# Designing an antibody against a cyanobacterial DUF4327 protein

An arginine on a loop of the target, a DUF4327 domain-containing protein from Cyanophyceae, sat where both chains of the starting antibody Fv could reach it. Just before it in the sequence came two leucines, and acidic residues lay on either side. All the structures and binding effects described here were computed, and none was measured.

Target sequence: MSTGTLSTSQPTRYTIEVIREEARQLVEKGIISRKQPIYTLCQYIPAREWVCVECELEQCDYLLRDRIGDLLSHESWEND

Starting antibody: VH: EVTLKESGPALVKPTQTLTLTCTFSGFSLTTPKAEVGWIRQPPGKALEWLANIRGSDDKYYNPSLKNRLTISKDTSKNQVVLTMTNMDPVDTATYYCARGLFSGLGVWGQGTMVTVSS VL: DIQMTQSPSSLSASVGDRVTITCLASEDIWGLLAWYQQKPGKAPKLLIYAASKLLSGVPSRFSGSGSGTDYTLTISSLQPEDFATYYCQQIYSDLLTFGGGTKVEIK

The two are predicted to dock like this:
Amino acid sequence: MSTGTLSTSQPTRYTIEVIREEARQLVEKGIISRKQPIYTLCQYIPAREWVCVECELEQCDYLLRDRIGDLLSHESWEND
Amino acid sequence: EVTLKESGPALVKPTQTLTLTCTFSGFSLTTPKAEVGWIRQPPGKALEWLANIRGSDDKYYNPSLKNRLTISKDTSKNQVVLTMTNMDPVDTATYYCARGLFSGLGVWGQGTMVTVSS
Amino acid sequence: DIQMTQSPSSLSASVGDRVTITCLASEDIWGLLAWYQQKPGKAPKLLIYAASKLLSGVPSRFSGSGSGTDYTLTISSLQPEDFATYYCQQIYSDLLTFGGGTKVEIK
Repeated sequence: MSTGTLSTSQPTRYTIEVIREEARQLVEKGIISRKQPIYTLCQYIPAREWVCVECELEQCDYLLRDRIGDLLSHESWEND
Repeated sequence: EVTLKESGPALVKPTQTLTLTCTFSGFSLTTPKAEVGWIRQPPGKALEWLANIRGSDDKYYNPSLKNRLTISKDTSKNQVVLTMTNMDPVDTATYYCARGLFSGLGVWGQGTMVTVSS
Repeated sequence: DIQMTQSPSSLSASVGDRVTITCLASEDIWGLLAWYQQKPGKAPKLLIYAASKLLSGVPSRFSGSGSGTDYTLTISSLQPEDFATYYCQQIYSDLLTFGGGTKVEIK
């Protein structure tokens, strides 16, 4: 993957919107489900980058036990 | 800095209702995902989770005690209140409130000892 | 709800010993397990989350492992300040169940 506009040393590479998009794509591919904990994402994100993901999730008041569905429904959810 | 402090009676008679207040600072329950929980510990015994409340007003209770417990919040006062009915001497314990963080119950109050006796 | 069976209930050990504490969940908790240390008269202190992640400031002699239903806390070389009671807690469901605790006593 090319990151010509980003440096690998930048601490804000994983914003909440990037995390949601990553999770959405994994769900659409059937790799994870909305019923699984958000922590499941750590299996699909490199360990060094996961620290930044955890910081962002914590800053947004998510809990590790919250579900992927809770992460994705924050934006706009017409039927829950 | 996040802090929590429990308040309520030190002595309760059997059959009475216990009301405990957790007053906290350094965070708010205005965000829907924020969480505060209650845990108790009888002298010399294990920790027992009682109830949680989130900023969304979602509430969860220990199933063995759910008929006796009510949890509520007053977001404007930064308080969470636990009510436990029909107290019995076996309910004598230290009662803690704690902040639910990403990683678990990361910040605890100092606890308050409640003795149930005639 | 999820039952947590912690063993042993107590153990005696000497400074320098390797100590292992086990926690078994009644169903898969997906690694969402926390470990707490409690000293007499004090509130519990969170040591480890997500089975193996140490909180900042926790000594490296503490480690956690496990997956599925089987989890372990290890203290590689017991120190005088480590004599305490240890609790596991599943943090997978909203019904945050604790284990029964393990009291680590000086031999």

Numbering runs sequentially along each chain and follows no antibody scheme. The arginine, target R65, began with salt bridges to heavy-chain E35 and light-chain D94. Each variant was built on the best design up to that point, called the working design, and compared with it.

Variant 1. Light-chain L32I/Y49F changed a CDR-L1 leucine that lay against target P37, Y39, L64 and R65, and a framework tyrosine that touched target L64 and hydrogen-bonded to E54. The pair was expected to reduce affinity greatly and was dropped. The complex could not be modelled reliably, so contacts offered no explanation. The altered branching, the missing hydroxyl or both may have been responsible.

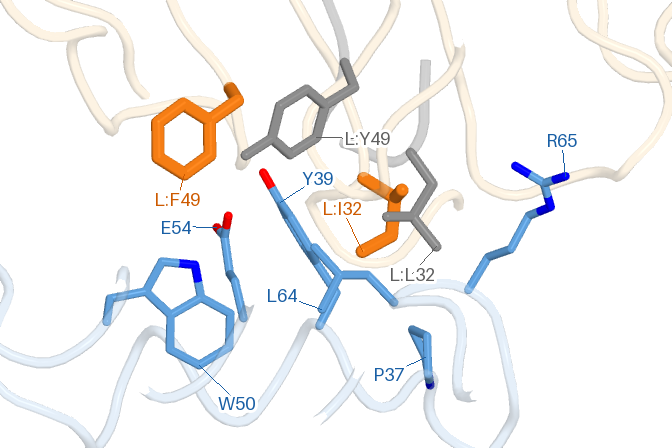
Light-chain L32I/Y49F near target P37, Y39, E54 and L64, with old side chains in gray, new ones in orange and target residues in blue. Here and below, any dashes link polar atoms that lie close in one sampled model; the discussion ignores those that don't recur across predictions.

Variant 2. Heavy-chain T31R replaced a CDR-H1 threonine that hydrogen-bonded to target D61. Expected to enhance affinity greatly, the edit entered the working design. The arginine formed a salt bridge with D61 and a hydrogen bond to the backbone of target Q59. Its positive charge and longer reach probably suited this acidic part of the site.

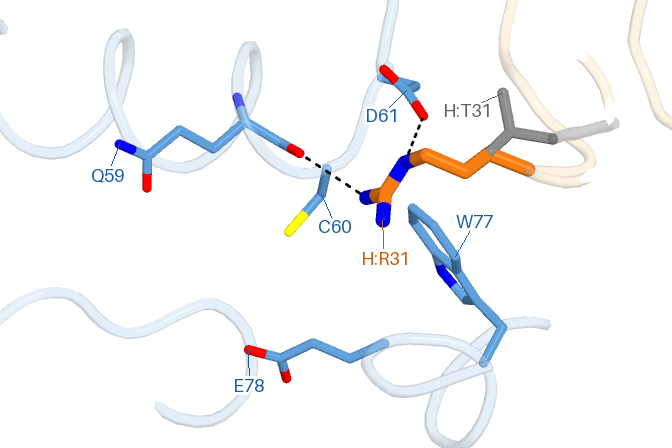
Heavy-chain T31R beside target Q59, C60 and D61.

Variant 3. In CDR-L3, light-chain I91T put a smaller, polar residue in place of an isoleucine that rested on target L64. This was expected to enhance affinity and was kept. The threonine only grazed target L64 and R65, but heavy-chain F102 now reached target Y39, and light-chain W30 met target Q36 and P37. Removing bulk may have let the surrounding loops settle closer.

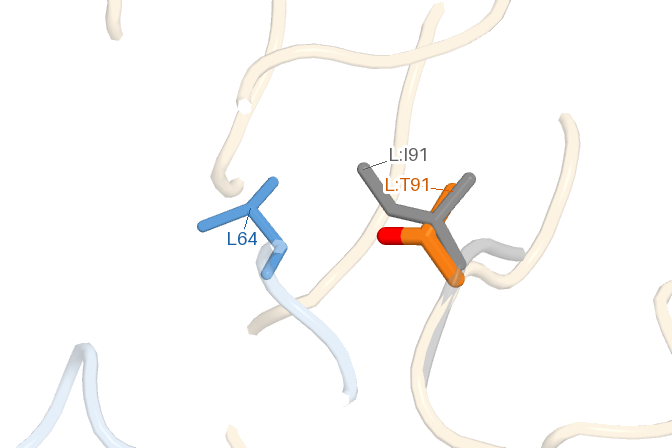
Light-chain I91T next to target L64.

Variant 4. Light-chain Y92G removed a CDR-L3 ring that lay against target P37 and R67, at a residue whose backbone also hydrogen-bonded to R67. A large reduction in affinity was expected, so the tyrosine stayed. Glycine lost the hydrogen bond and merely brushed target R65 and R67, while contacts elsewhere came and went. The ring probably provided packing and helped hold the backbone in position.

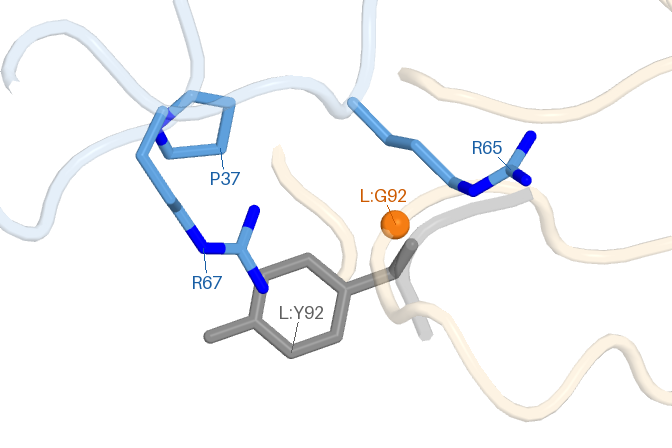
Light-chain Y92G with target P37, R65 and R67.

Variant 5. Heavy-chain R31Y exchanged the arginine that held target D61 and the Q59 backbone for an aromatic residue. It was expected to reduce affinity sharply and was set aside. Tyrosine made only glancing contact with D61, and heavy-chain F102 lost touch with target Y39. A large neutral side chain apparently could not stand in for a flexible, charged one.

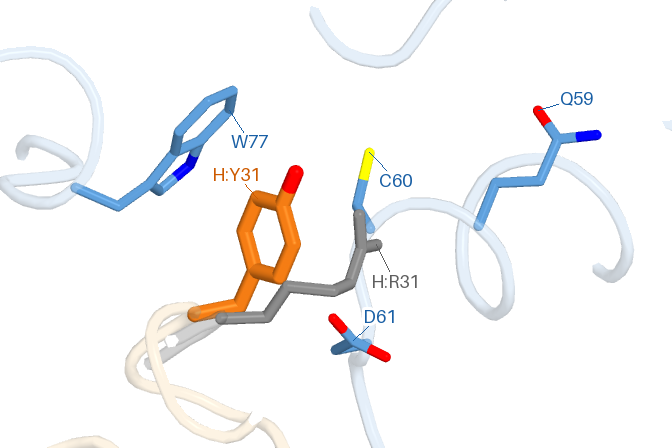
Heavy-chain R31Y near target Q59, D61 and W77.

Variant 6. Light-chain G31V/D94Q altered a CDR-L1 glycine with no lasting target contact and the CDR-L3 aspartate that formed a salt bridge with target R65. Together the edits were expected to enhance affinity, and both were carried forward. Valine settled against target Y39, glutamine lay along R65 and hydrogen-bonded to it, and light-chain L96 regained contact with R65. The added packing may have outweighed the lost salt bridge and heavy-chain F102's parting from Y39, though neither edit was tested alone.

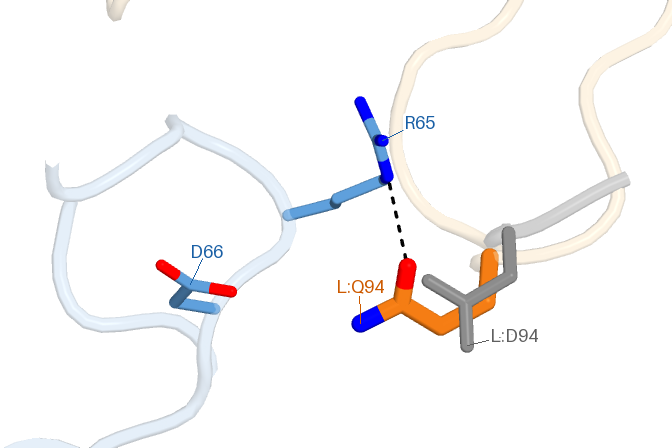
Light-chain D94Q beside target R65 and D66.

Variant 7. Light-chain L32V shortened the leucine that now touched target P37, Y39 and L64. The edit was expected to reduce affinity and was not kept. Valine still met P37 and L64 but fell short of Y39, suggesting that leucine's extra length was needed to span this hydrophobic patch.

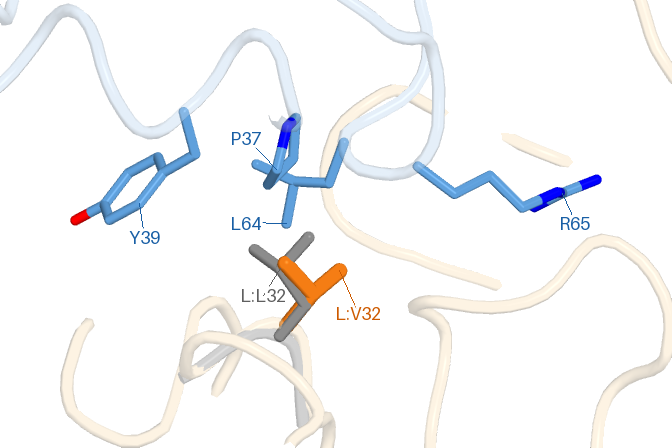
Light-chain L32V among target P37, Y39 and L64.

Variant 8. Light-chain L32Y placed a larger residue at the same spot, where leucine met target P37, Y39 and L64. The expected result was a steep reduction in affinity, and leucine remained. Tyrosine reached the same residues, but light-chain W30 lost target Q36 and P37, and light-chain V31 lost Y39. The ring probably kept its own contacts by pushing the rest of CDR-L1 away.

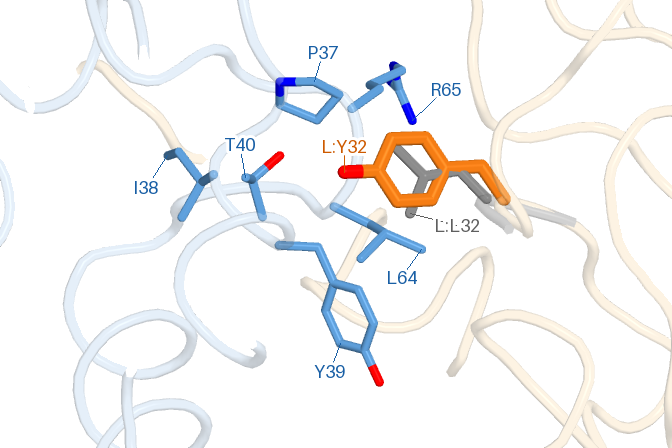
Light-chain L32Y with target P37, Y39, T40 and L64.

Variant 9. In CDR-L2, light-chain A50E introduced an acid where alanine sat against target Y39. This was expected to reduce affinity greatly and was discarded. No dependable model of the complex emerged, which left the cause uncertain. A long, charged side chain may have been hard to accommodate in a space that suited a methyl group.

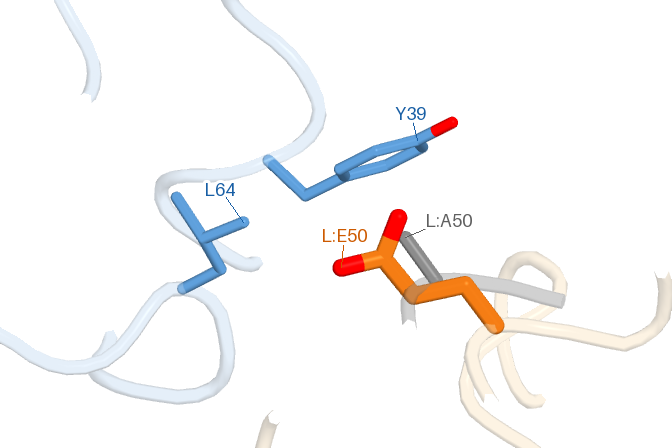
Light-chain A50E near target Y39 and L64.

Variant 10. Heavy-chain F102V trimmed the CDR-H3 phenylalanine that nestled among target E54, L57, E58, L63 and L64 and shared a backbone hydrogen bond with L64. With a reduction in affinity expected, the working design kept phenylalanine. Valine touched only E58 and L64, and the hydrogen bond was gone. It was probably too small to fill the space between the target's helix and loop, although new contacts elsewhere may have softened the loss.

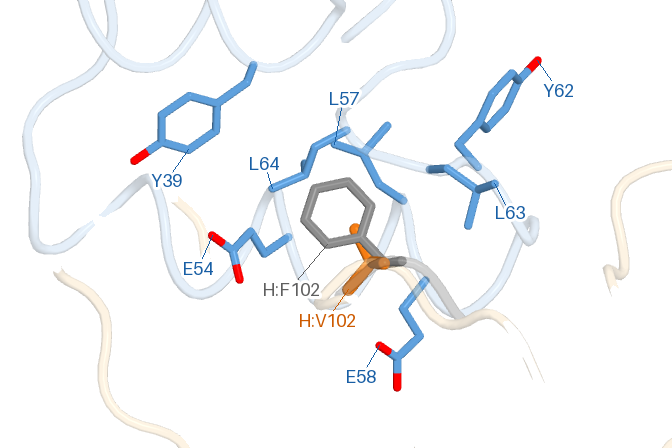
Heavy-chain F102V among target E54, L57, E58, L63 and L64.

Variant 11. Light-chain A50N/Y92W enlarged both the alanine against target Y39 and the tyrosine against target P37 and R67. The combination was expected to reduce affinity greatly, and neither edit was retained. Asparagine still touched Y39, while tryptophan kept P37 but lost both the packing and the backbone hydrogen bond with R67. Light-chain W30 also left target Q36. Losing R67 was a plausible cause, but the asparagine could have contributed.

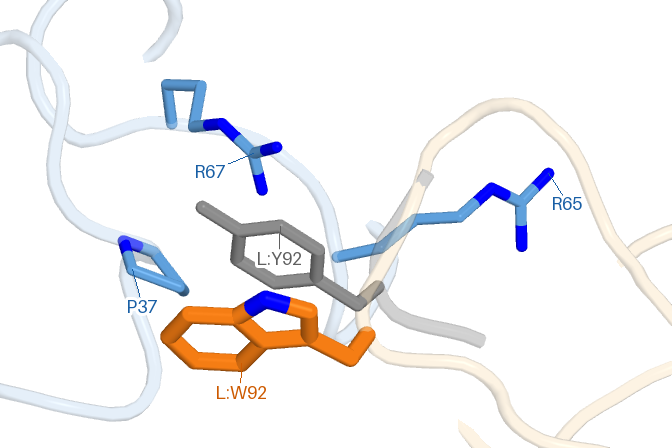
Light-chain Y92W beside target P37, R65 and R67.

Variant 12. Heavy-chain R31S/N52D replaced the arginine bound to target D61 and the Q59 backbone, along with a CDR-H2 asparagine that scarcely reached target R65. The pair was expected to reduce affinity and was left behind. Serine made just a hydrogen bond to D61, while aspartate gained a salt bridge with R65. Heavy-chain R54 lost its hydrogen bond to the D61 backbone and sat near the similarly charged R65. The new bridge apparently did not cover these costs.

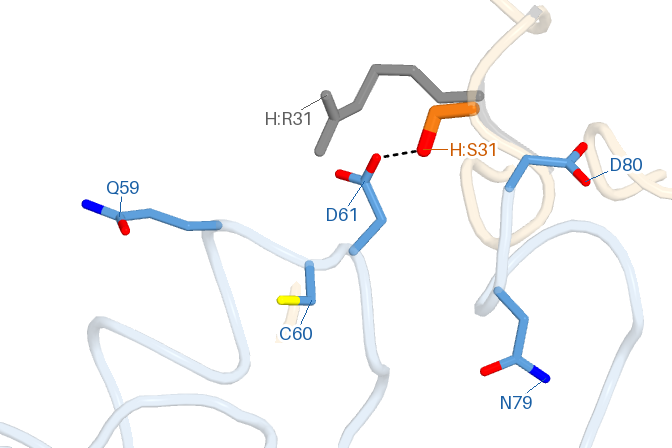
Heavy-chain R31S with target Q59, C60 and D61.

Variant 13. Heavy-chain R31L/K33V made two basic CDR-H1 residues hydrophobic. The arginine had engaged target Q59 and D61, and the lysine had lain against target D61 and Y62. A large reduction in affinity was expected, so both original residues stayed. The antibody's placement was too uncertain to read contacts from, but removing positive charge beside D61 was a reasonable suspect.

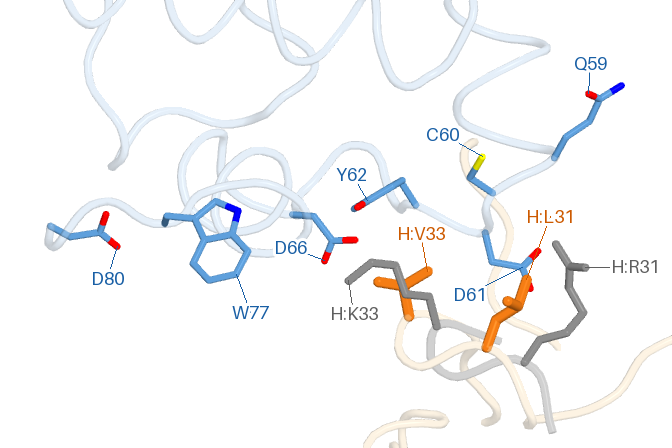
Heavy-chain R31L/K33V near target Q59, D61 and Y62.

Variant 14. Heavy-chain G100M added a side chain to a CDR-H3 glycine that only skimmed target L63. Predicted affinity was essentially unchanged, and the working design kept glycine. Methionine packed against L63, and light-chain T91 gained a backbone hydrogen bond with target R65. However, heavy-chain E35 and R54 both lost L63, and R54 also lost its bond to the target D61 backbone. The gains and losses seemed to cancel.

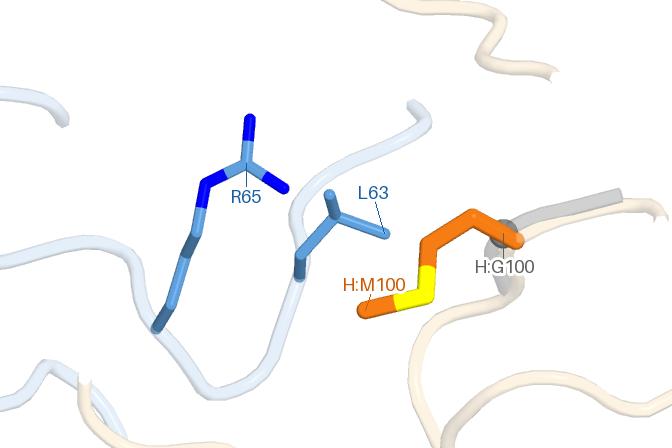
Heavy-chain G100M beside target L63 and R65.

Variant 15. Light-chain Y92G was tried again, now alongside light-chain V31 and Q94, with the tyrosine still resting on target P37 and R67. It was expected to reduce affinity greatly here too and was dropped. Glycine had no persistent contact with the target. Similar results in both backgrounds strengthened the inference that the tyrosine anchored this part of CDR-L3.

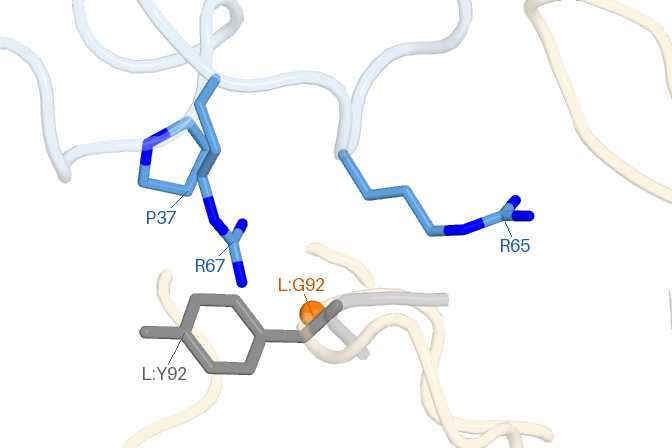
Light-chain Y92G near target P37, R65 and R67.

Variant 16. Heavy-chain R31N substituted a neutral amide for the arginine that linked target D61 and the Q59 backbone. The edit was expected to reduce affinity, and arginine was retained. Asparagine touched D61 and hydrogen-bonded to it, but offered no salt bridge and no bond to Q59. A short polar residue seemed able to do only part of arginine's job.

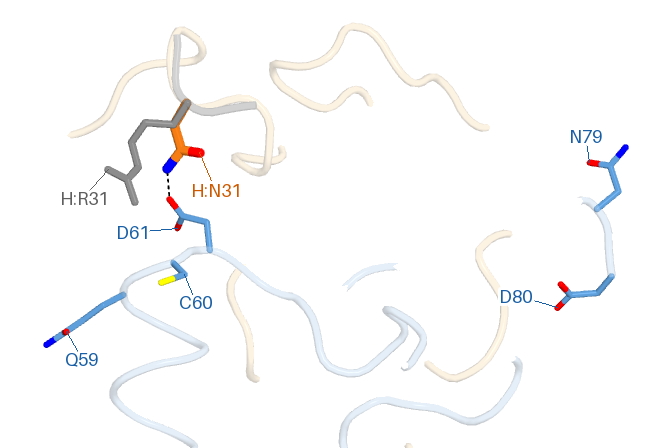
Heavy-chain R31N beside target Q59, C60 and D61.

The best design overall was variant 6, which carried heavy-chain T31R and light-chain G31V/I91T/D94Q. Together these edits were expected to enhance affinity greatly over the start, and the interface was modelled with confidence.

Final antibody: VH: EVTLKESGPALVKPTQTLTLTCTFSGFSLTRPKAEVGWIRQPPGKALEWLANIRGSDDKYYNPSLKNRLTISKDTSKNQVVLTMTNMDPVDTATYYCARGLFSGLGVWGQGTMVTVSS VL: DIQMTQSPSSLSASVGDRVTITCLASEDIWVLLAWYQQKPGKAPKLLIYAASKLLSGVPSRFSGSGSGTDYTLTISSLQPEDFATYYCQQTYSQLLTFGGGTKVEIK

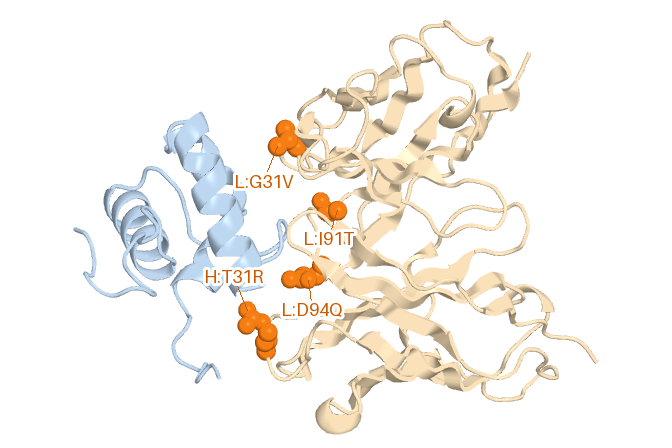
The whole final complex, with the target in pale blue, the antibody in pale orange and side chains that differ from the start as orange spheres.

At the acidic part of the site, the predictions favored a long, positive side chain. Arginine at heavy-chain 31 reached both target D61 and the Q59 backbone, with heavy-chain K33 and R99 also meeting D61. Target R65 was served by a salt bridge from heavy-chain E35 and by neutral contacts from light-chain Q94 and L96. Designs with an extra acid on R65 did not come out ahead, though those comparisons involved paired edits.

On the hydrophobic surface, the predictions favored closely matched sizes. That meant phenylalanine at heavy-chain 102 against target L57, L63 and L64, leucine at light-chain 32 across target P37, Y39 and L64, and tyrosine at light-chain 92 against target P37 and R67. Smaller light-chain residues completed the fit, with A50 and V31 beside target Y39 and T91 near L64.

The changes to avoid, by these predictions, were removing positive charge from CDR-H1, stripping the ring from heavy-chain F102 or light-chain Y92, resizing light-chain L32 and putting glutamate at light-chain 50. Added bulk brought no predicted benefit when it cost neighbouring residues their own contacts.